# Side-chain replacements in an antibody Fv against a Neisseria helix-turn-helix protein

The target was a DNA-binding helix-turn-helix protein from Neisseria.

Target sequence: MDNSFELSSKLLGERLKKIRTDNGYSREQLSELFGISRASIQNYENGERSPNADYLVQFYKHFGINLHWLLTGNKAAKFQDFIDSVSSPREEVLLHLARQMDSRTLNHLIDFLMDVYAKK

Starting Fv, numbered sequentially along each chain: VH: EVQLVESGGGLVQPGKSLKLSCEASGFNFGNYHMHWVRQAPGRGLESVAYINMDGDIKKYADAVKGRFTVSRDNAKNLLFLQMNILKSEDTAMYYCARGNQDLDYWGQGTMVTVSS VL: DIQMTQSPSSLPASLGDRVTINCQASQDTIIGINWYQQKPGKAPKLLIYYTDELEDGVPSRFSGSGSGRDSSFTISSLESEDIGSYYCQQGYKLLSTFGPGTKLEIK

Predicted structure:
């Protein structure tokens, strides 16, 4: 089985940029909306840094984008069903831990979550 | 079980206001983007308003922009549509629906009739 | 600005017929096109999401195919309870857009 859904910072960045521009936001507008620096948004979109989980959750909340597609480029799963199946206490623990993770560790967590979602 | 129940429809004169409500139960309302979709008698479906999870992003159809305001109260599981300066063209069944890109659950609608 | 078109607008058919409805978006909808059934006097119901995924509890005689821009919706063998209107929809933009609808009637 191919478990190599590695987070490509470049491809993720391109999809982040596409969502932002398709919805008519400048990086400055998105910076103000999300409360993060314009430089961080530029680095995410250019693939120079991987966004943290908090950024991805805000992106999902504000744009309603299928997170499976955002992370992998594939439409195979309905990610909302996975989000709803995780209890509030577990969601809080997950977000807390994700905010403390480095990019590599977070990528492994995202791969695990996508694998769980695909089995539903 | 998932439920969406709209209320607040009725017969009103042009230029008047109505406020529609949608009460959600059986799911985590705060995790869903919400929509108002209307259907004039004998016509197709038309998106009216969209609101994101936190309520800080809202979008409106051109036909209602400036007259309608969507809002939500996540603590009470309520979605609202404030409709001002109603026109005969606003006569329709109004549905609330949940979802991001696919609208996977719809209420049964509340009828708004604008007639002079 | 995604426009949705649908054909045909009205479709008389006999019980047991294979029925196909087509939908086209003016641009790529990314993850695809969704299909809804609205029975007379009822709210719309999601049948097919992301072009070809069957919503839970929907009979297998319903199917979808296509791409993020074009979709065909098929009922393999029409049943009397399938009477109603069918709508395609894109949700890529925050304010979604519906096709004009197809009214399916028994001859």
């Amino acid at each position: 089985m191919d478990n190599s859904f590695e987070l490509s910072s470049k491809l993720l960045g391109e999809r982040l940029k596409k969502i932002r521009t398709d919805n008519g936001y400048s990086r400055e507008q998105l910076s103000e909306l999300f409360g993060i620096s314009r430089a961080s948004i530029q680095n995410y979109e250019n693939g120079e840094r991987s966004p943290n989980a908090d950024y991805l959750v805000q992106f999902y909340k504000h744009f309603g984008i299928n997170l499976h597609w955002l992370l992998t480029g594939n439409k195979a799963a309905k990610f909302q069903d996975f989000i709803d199946s995780v209890s509030s206490p577990r969601e809080e623990v997950l977000l807390h831990l994700a905010r403390q993770m480095d990019s590599r560790t977070l990528n492994h967590l995202i791969d695990f979550l996508m694998d769980v979602y695909a089995k539903k | 079980e998932v439920q969406l129940v709209e209320s607040g429809g009725g017969l009103v004169q042009p230029g008047k206001s109505l406020k529609l409500s949608c009460e959600a139960s059986g799911f985590n309302f705060g995790n869903y983007h919400m929509h108002w979709v209307r259907q004039a008698p004998g016509r197709g479906l038309e998106s009216v308003a969209y609101i994101n999870m936190d309520g800080d992003i809202k979008k409106y159809a051109d036909a209602v922009k400036g007259r309608f305001t969507v809002s939500r109260d996540n603590a009470k599981n309520l979605l609202f549509l404030q409709m001002n300066i109603l026109k005969s063209e606003d006569t329709a069944m109004y549905y609330c629906a949940r979802g991001n890109q696919d609208l996977d659950y719809w209420g049964q609608g509340t009828m708004v009739t604008v007639s002079s | 600005d995604i426009q949705m078109t649908q054909s045909p607008s009205s479709l008389p058919a006999s019980l047991g017929d294979r029925v196909t409805i087509n939908c086209q978006a003016s641009q790529d909808t990314i993850i695809g096109i969704n299909w809804y059934q609205q029975k007379p006097g009822k709210a719309p119901k999601l049948l097919i999401y992301y072009t070809d995924e069957l919503e839970d509890g929907v009979p297998s005689r319903f199917s979808g195919s296509g791409s993020g821009r074009d979709s065909s919706f098929t009922i393999s063998s029409l049943e009397s309870e399938d009477i109603g209107s069918y709508y395609c929809q894109q949700g890529y933009k925050l304010l979604s857009t519906f096709g004009p609808g197809t009214k399916l009637e028994i001859k």

All structures and outcomes reported here were predicted computationally and remain unverified by experiment.

## Variant 1

Heavy-chain N52I and N100A were combined with light-chain Y49W. N52 had grazed target K61, N100 had rested on target G64, and framework residue Y49 had lain against target K78. The prediction was a regression from the reference, initially the starting design. No reliable pose emerged to explain it.

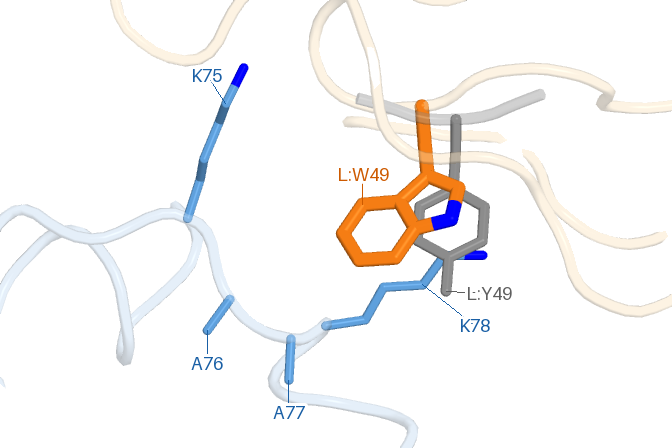
Light-chain Y49W near target K75 and K78, with the old side chain gray, the new one orange and target residues blue. Only one of the repeated predictions is pictured each time, with dashes for its possible hydrogen bonds; the discussion ignores those that don't recur across predictions.

## Variant 2

Heavy-chain Y32F accompanied light-chain Y92S and L94F. Y32 and Y92 had hydrogen-bonded to target D84 and D22, respectively, and L94 had contacted target F63. Judged against the reference, the predicted hold on the target was looser. The complex could not be modelled confidently, although losing both tyrosine hydroxyls may have contributed.

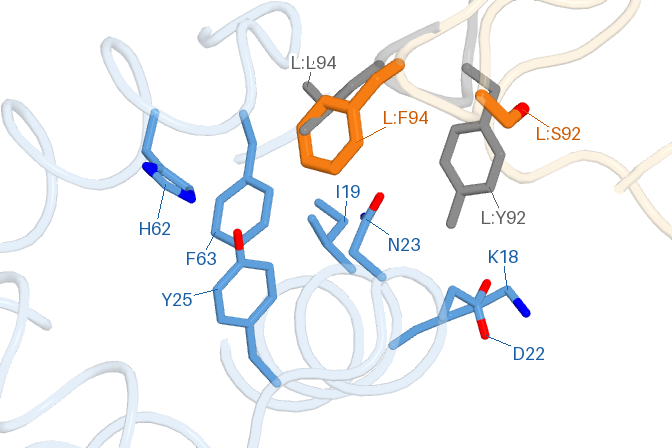
Light-chain L94F and Y92S near target I19, D22 and F63.

## Variant 3

The heavy chain received H33L, I57Y, N100S and Q101L. H33 had brushed target Y60, K61 and G64, while I57, N100 and Q101 had met target H62, G64 and the N66 backbone, respectively. Predicted binding worsened. The pose was uncertain, and no single replacement could be blamed.

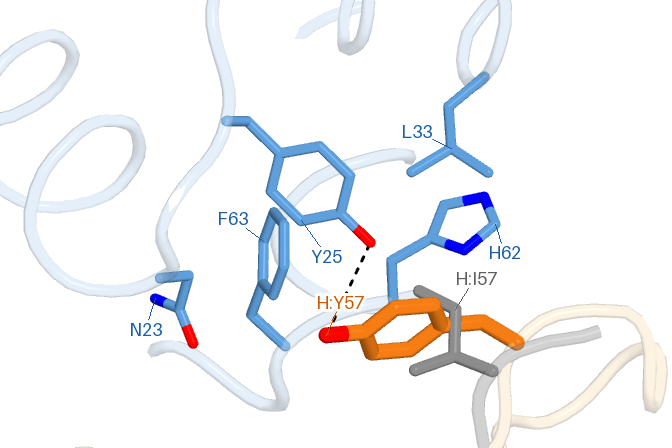
Heavy-chain I57Y near target H62 and F63.

## Variant 4

Heavy-chain N31R and H33F altered CDR-H1, where N31 had made a backbone hydrogen bond with target Q80 and H33 had only skimmed the surface. Carrying both, the binder formed a stronger predicted interaction and became the reference.

F33 packed against target K61 and G64. R31 sat near the like-charged target R99, and heavy-chain Y32 lost its packing and hydrogen bond. The less polar ring at position 33 seemed the likelier source of the gain, although neither replacement was tested alone.

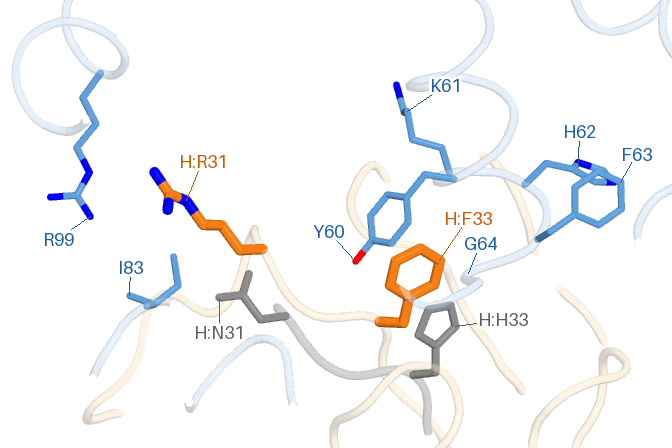
Heavy-chain H33F and N31R near target K61, G64 and R99.

## Variant 5

Heavy-chain Q101Y was joined by light-chain T51Y and L94V. Q101 had contacted target I65 and hydrogen-bonded to the N66 backbone, whereas T51 and L94 had made little or no contact. A large impairment was predicted. No dependable pose was found, but tyrosine may have been unable to reproduce the glutamine's bond.

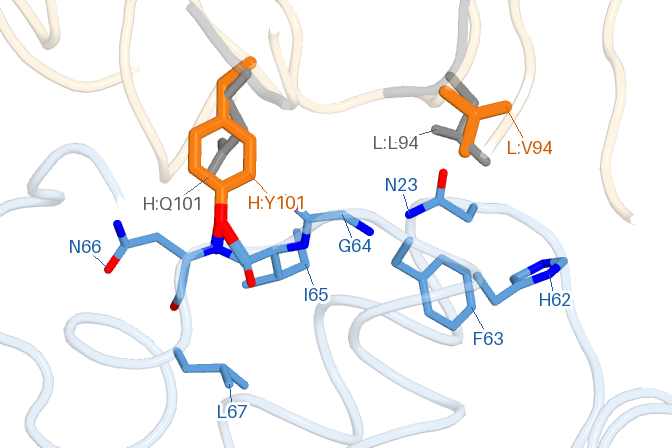
Heavy-chain Q101Y and light-chain L94V near target F63, I65 and N66.

## Variant 6

This variant combined heavy-chain R31W and N100F with light-chain Y50L and Y92W. R31 had lain near target R99, and N100, the Y50 backbone and Y92 had hydrogen-bonded to target Y60, K75 and D22, respectively. The computed result was a severe regression from the reference. The binder could not be placed reliably, perhaps because larger rings crowded sites that had held hydrogen bonds.

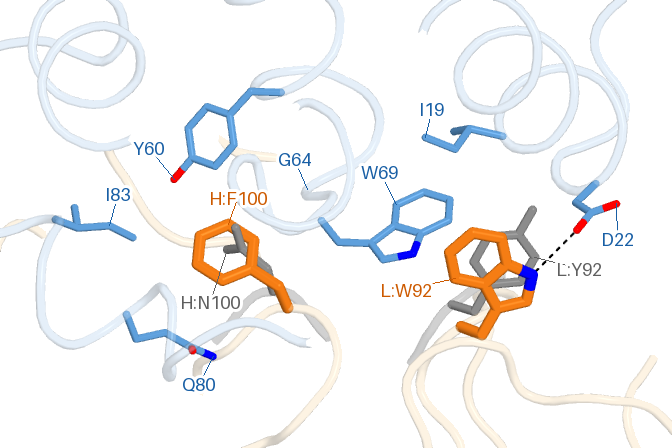
Light-chain Y92W and heavy-chain N100F near target D22, Y60 and G64.

## Variant 7

The light chain received Y50N, T51L and Y92R. The Y50 backbone had bonded to target K75, T51 had lacked a steady partner, and Y92 had engaged target D22 and I65. Relative to the reference, the modelled hold was far looser. No credible pose resulted, so any pairing of the arginine with target D22 apparently failed to compensate.

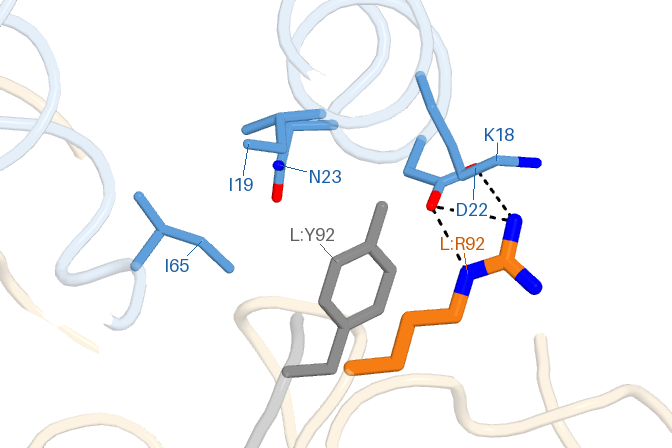
Light-chain Y92R near target K18, D22 and I65.

## Variant 8

Heavy-chain Y32R and D102F were paired with light-chain I31L and K93I. Y32 had grazed target Q80, and D102 had formed a salt bridge with target K78. I31 had rested on target N66 and W69, and K93 had brushed target D22 and N23. Predicted binding improved, and all four replacements entered the reference.

R32 formed salt bridges with target D81 and D84, and F102 lay against target K78 and Q80. L31 contacted target W69 and K75, while I93 settled onto target D22 and N23. Heavy-chain R31 and N100 also gained hydrogen bonds to the target backbone. Added nonpolar packing plausibly helped, but the contributions could not be separated.

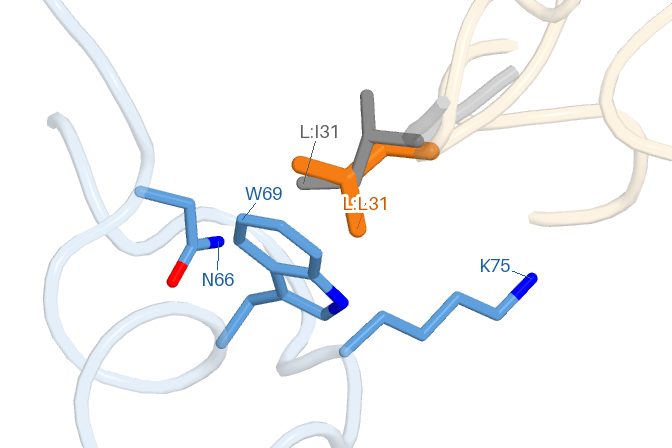
Light-chain I31L near target N66, W69 and K75.

## Variant 9

Heavy-chain M53K came with light-chain Y92F and I93P. M53 had packed against target Y60 and K61, Y92 had hydrogen-bonded to target D22, and I93 had covered target D22 and N23. With these replacements, the predicted interaction was far weaker than that of the reference. The pose was unresolved. Possible causes included a positive charge beside target K61, the missing hydroxyl and a proline constraining CDR-L3.

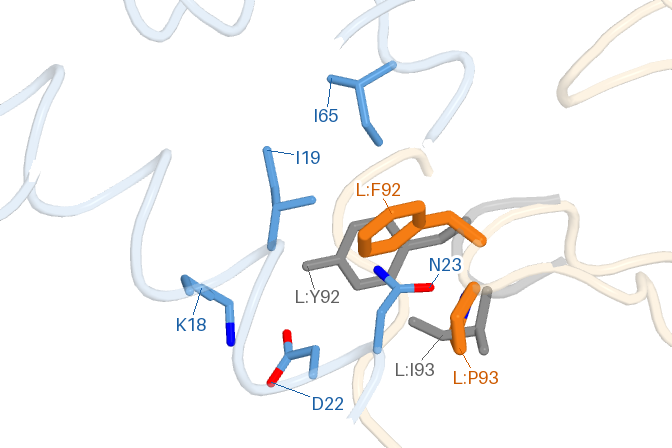
Light-chain Y92F and I93P, laid onto the earlier design's pose, near target D22 and N23.

## Variant 10

Heavy-chain G30S and F102D were combined with light-chain I30L and L31D. G30 had made no lasting contact, and F102 had touched target K78 and Q80. I30 and L31 had shared target W69 and reached target K18 and K75, respectively. The predicted effect on binding was about neutral, and the reference was kept.

S30 stayed free, D102 regained its salt bridge with target K78, L30 retained target W69, and D31 scarcely reached target K75. Heavy-chain R32 lost its salt bridges, while light-chain Y50 gained packing against target A76 and A77. Gains and losses apparently cancelled.

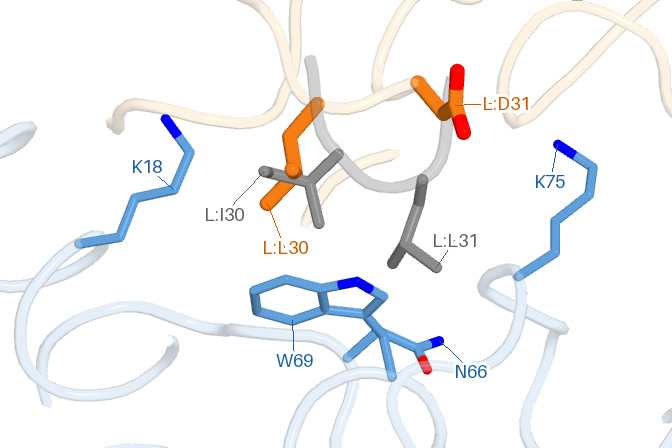
Light-chain I30L and L31D near target K18, W69 and K75.

## Variant 11

Heavy-chain R32Y and M53Y accompanied light-chain I30P. R32 had paired with target D81 and D84, M53 had contacted target Y60 and K61, and I30 had contacted target K18 and W69. The prediction was an improvement, making this variant the reference.

Y53 and P30 kept their predecessors' partners, whereas Y32 had no steady contact. Heavy-chain F33 gained target Y60, heavy-chain D56 formed a salt bridge with target K61, and light-chain Y92 reached target I19. Contacts with target Q80 and I83 were lost, suggesting that a closer fit around target Y60 and K61 outweighed that patch.

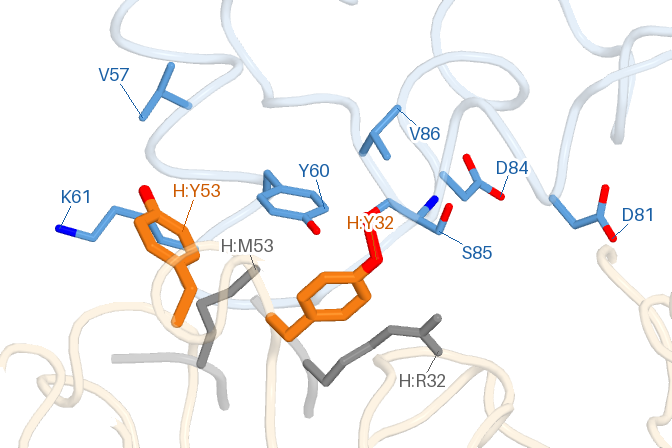
Heavy-chain R32Y and M53Y near target Y60, K61, D81 and D84.

## Variant 12

Heavy-chain R98H changed a residue without steady target contact, and light-chain I93Y changed one resting on target D22 and N23. Compared with the reference, the computed hold was looser. H98 likewise had no partner, Y93 kept only target D22, and heavy-chain N100 stopped packing against target G64. Either a poorly fitting ring or an indirect shift in CDR-H3 could have been responsible.

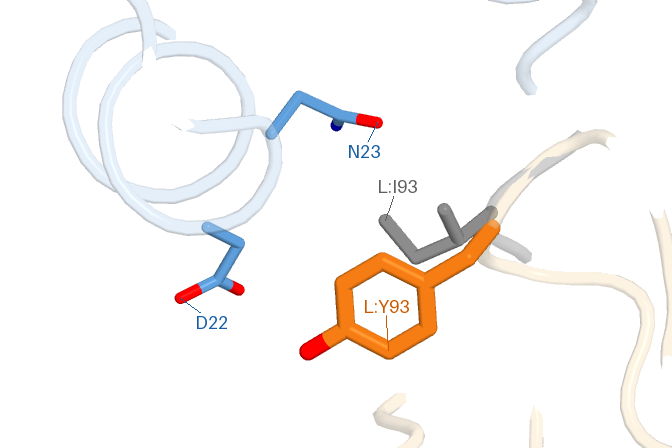
Light-chain I93Y near target D22 and N23.

## Variant 13

Heavy-chain N52E and N100S were introduced with light-chain Y50R. The asparagines had hydrogen-bonded to the target backbone at K61 and G64, respectively, and Y50 had engaged target N66 and K75. Predicted binding worsened sharply, leaving no trustworthy pose. The backbone bonds may have depended on asparagine's length and amide group, and arginine may have been repelled by target K75.

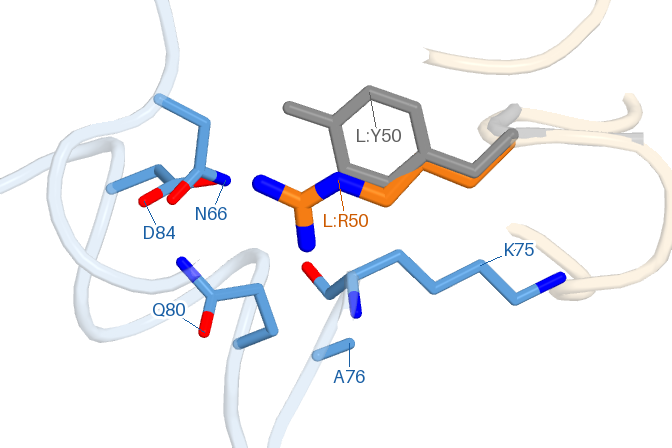
Light-chain Y50R, laid onto the earlier design's pose, near target N66 and K75.

## Variant 14

The light chain received L31M and L94Y. L31 had lain against target W69, and L94 had lightly touched target F63 and G64. Carrying both replacements, the binder formed a predicted interaction roughly matching that of the reference, which was retained. M31 spanned target N66, W69 and K75, and Y94 packed against target F63 and G64. The contacts did not explain why broader packing brought no benefit.

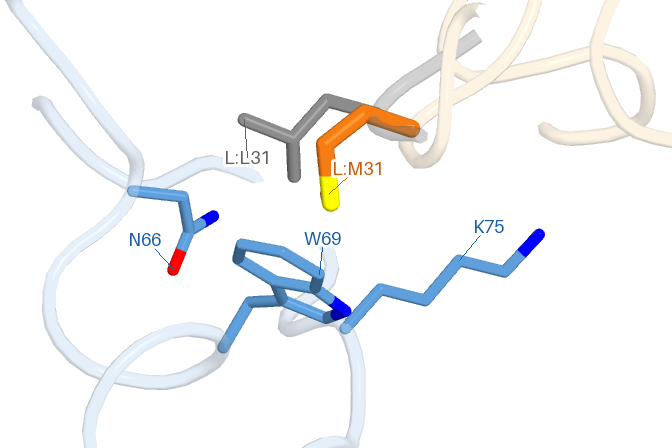
Light-chain L31M near target N66, W69 and K75.

## Variant 15

Heavy-chain F33I and N52I replaced a ring covering target Y60, K61 and G64 and an amide bonded to the target K61 backbone. An impairment was predicted. I33 only grazed target G64, and I52 touched target K61 without a hydrogen bond. Light-chain D52 also lost its salt bridge with target K75. Isoleucine probably substituted poorly for the flat ring, the amide or both.

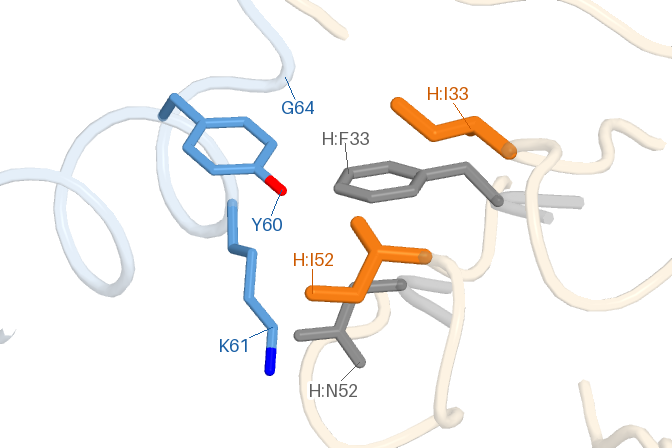
Heavy-chain F33I and N52I near target Y60, K61 and G64.

## Variant 16

Light-chain P30D and L31D altered CDR-L1, where both residues had contacted target W69 and P30 had also met target K18. Against the reference, the predicted hold was looser. D30 kept both partners, but D31 disengaged and light-chain Y92 lost target I19, while heavy-chain Y32 regained bonds to target Q80 and D84. Because D31 had been tolerated in variant 10, the cost may have come from adjacent carboxylates beside target W69.

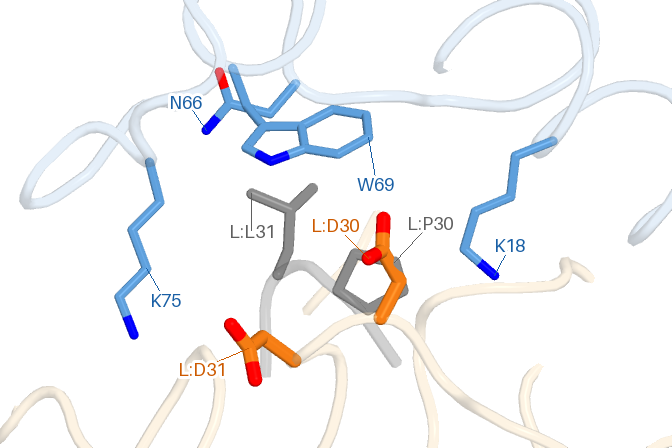
Light-chain P30D and L31D near target K18 and W69.

## Variant 17

Heavy-chain F33I was paired with light-chain L31P. F33 had covered target Y60, K61 and G64, and L31 had touched target W69. Modelled binding worsened. P31 contacted target W69 and K75, but I33 retained only target Y60, and heavy-chain N52 lost its bond to the target K61 backbone. Together with variant 15, this suggested that the phenyl ring mattered, although F33I was never isolated.

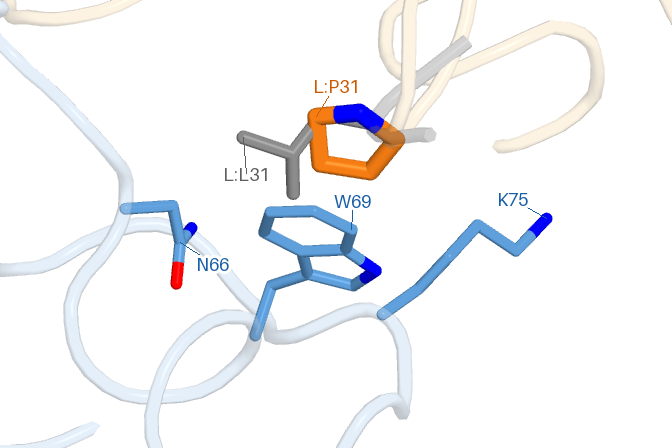
Light-chain L31P near target W69 and K75.

## Final design and target preferences

Variant 11 was the best design overall. It carried heavy-chain N31R, H33F, M53Y and D102F with light-chain I30P, I31L and K93I. Its predicted binding was far better than that of the starting design, and its interface was modelled with moderate confidence.

Final sequence: VH: EVQLVESGGGLVQPGKSLKLSCEASGFNFGRYFMHWVRQAPGRGLESVAYINYDGDIKKYADAVKGRFTVSRDNAKNLLFLQMNILKSEDTAMYYCARGNQFLDYWGQGTMVTVSS VL: DIQMTQSPSSLPASLGDRVTINCQASQDTPLGINWYQQKPGKAPKLLIYYTDELEDGVPSRFSGSGSGRDSSFTISSLESEDIGSYYCQQGYILLSTFGPGTKLEIK

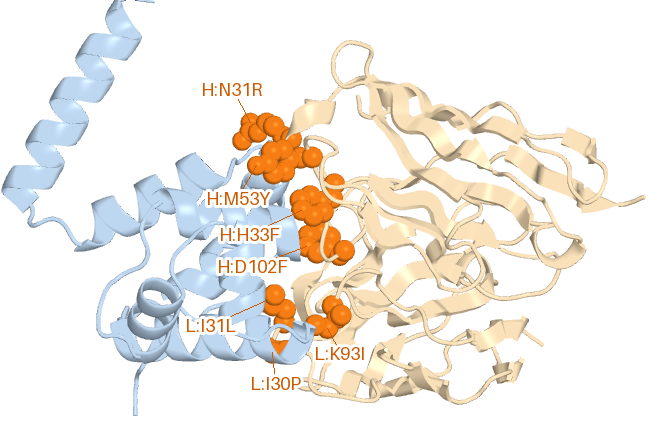
The whole final complex, with the target pale blue, the binder pale orange and side chains differing from the start as orange spheres.

In the heavy chain, the predictions favored aromatic residues at positions 33 and 53 against target Y60 and K61, with D54 and D56 pairing with that lysine. They also favored keeping the amides N52, N100 and Q101, which bonded to the target backbone at K61, G64 and N66.

In the light chain, they favored nonpolar residues at positions 30 and 31 over target W69, and isoleucine at 93 against target D22 and N23. Tyrosine was preferred at 50, beside target N66 and K75, and at 92, where it combined packing with a hydrogen bond to target D22. Acidic D28 and D52 complemented target K18 and K75.

Contacts with target Q80 through D84 appeared dispensable. Although replacements were always tested in groups, the predictions argued against aliphatic residues at heavy-chain 33, paired aspartates at light-chain 30 and 31, and replacing the hydrogen-bonding amides or light-chain Y50 and Y92.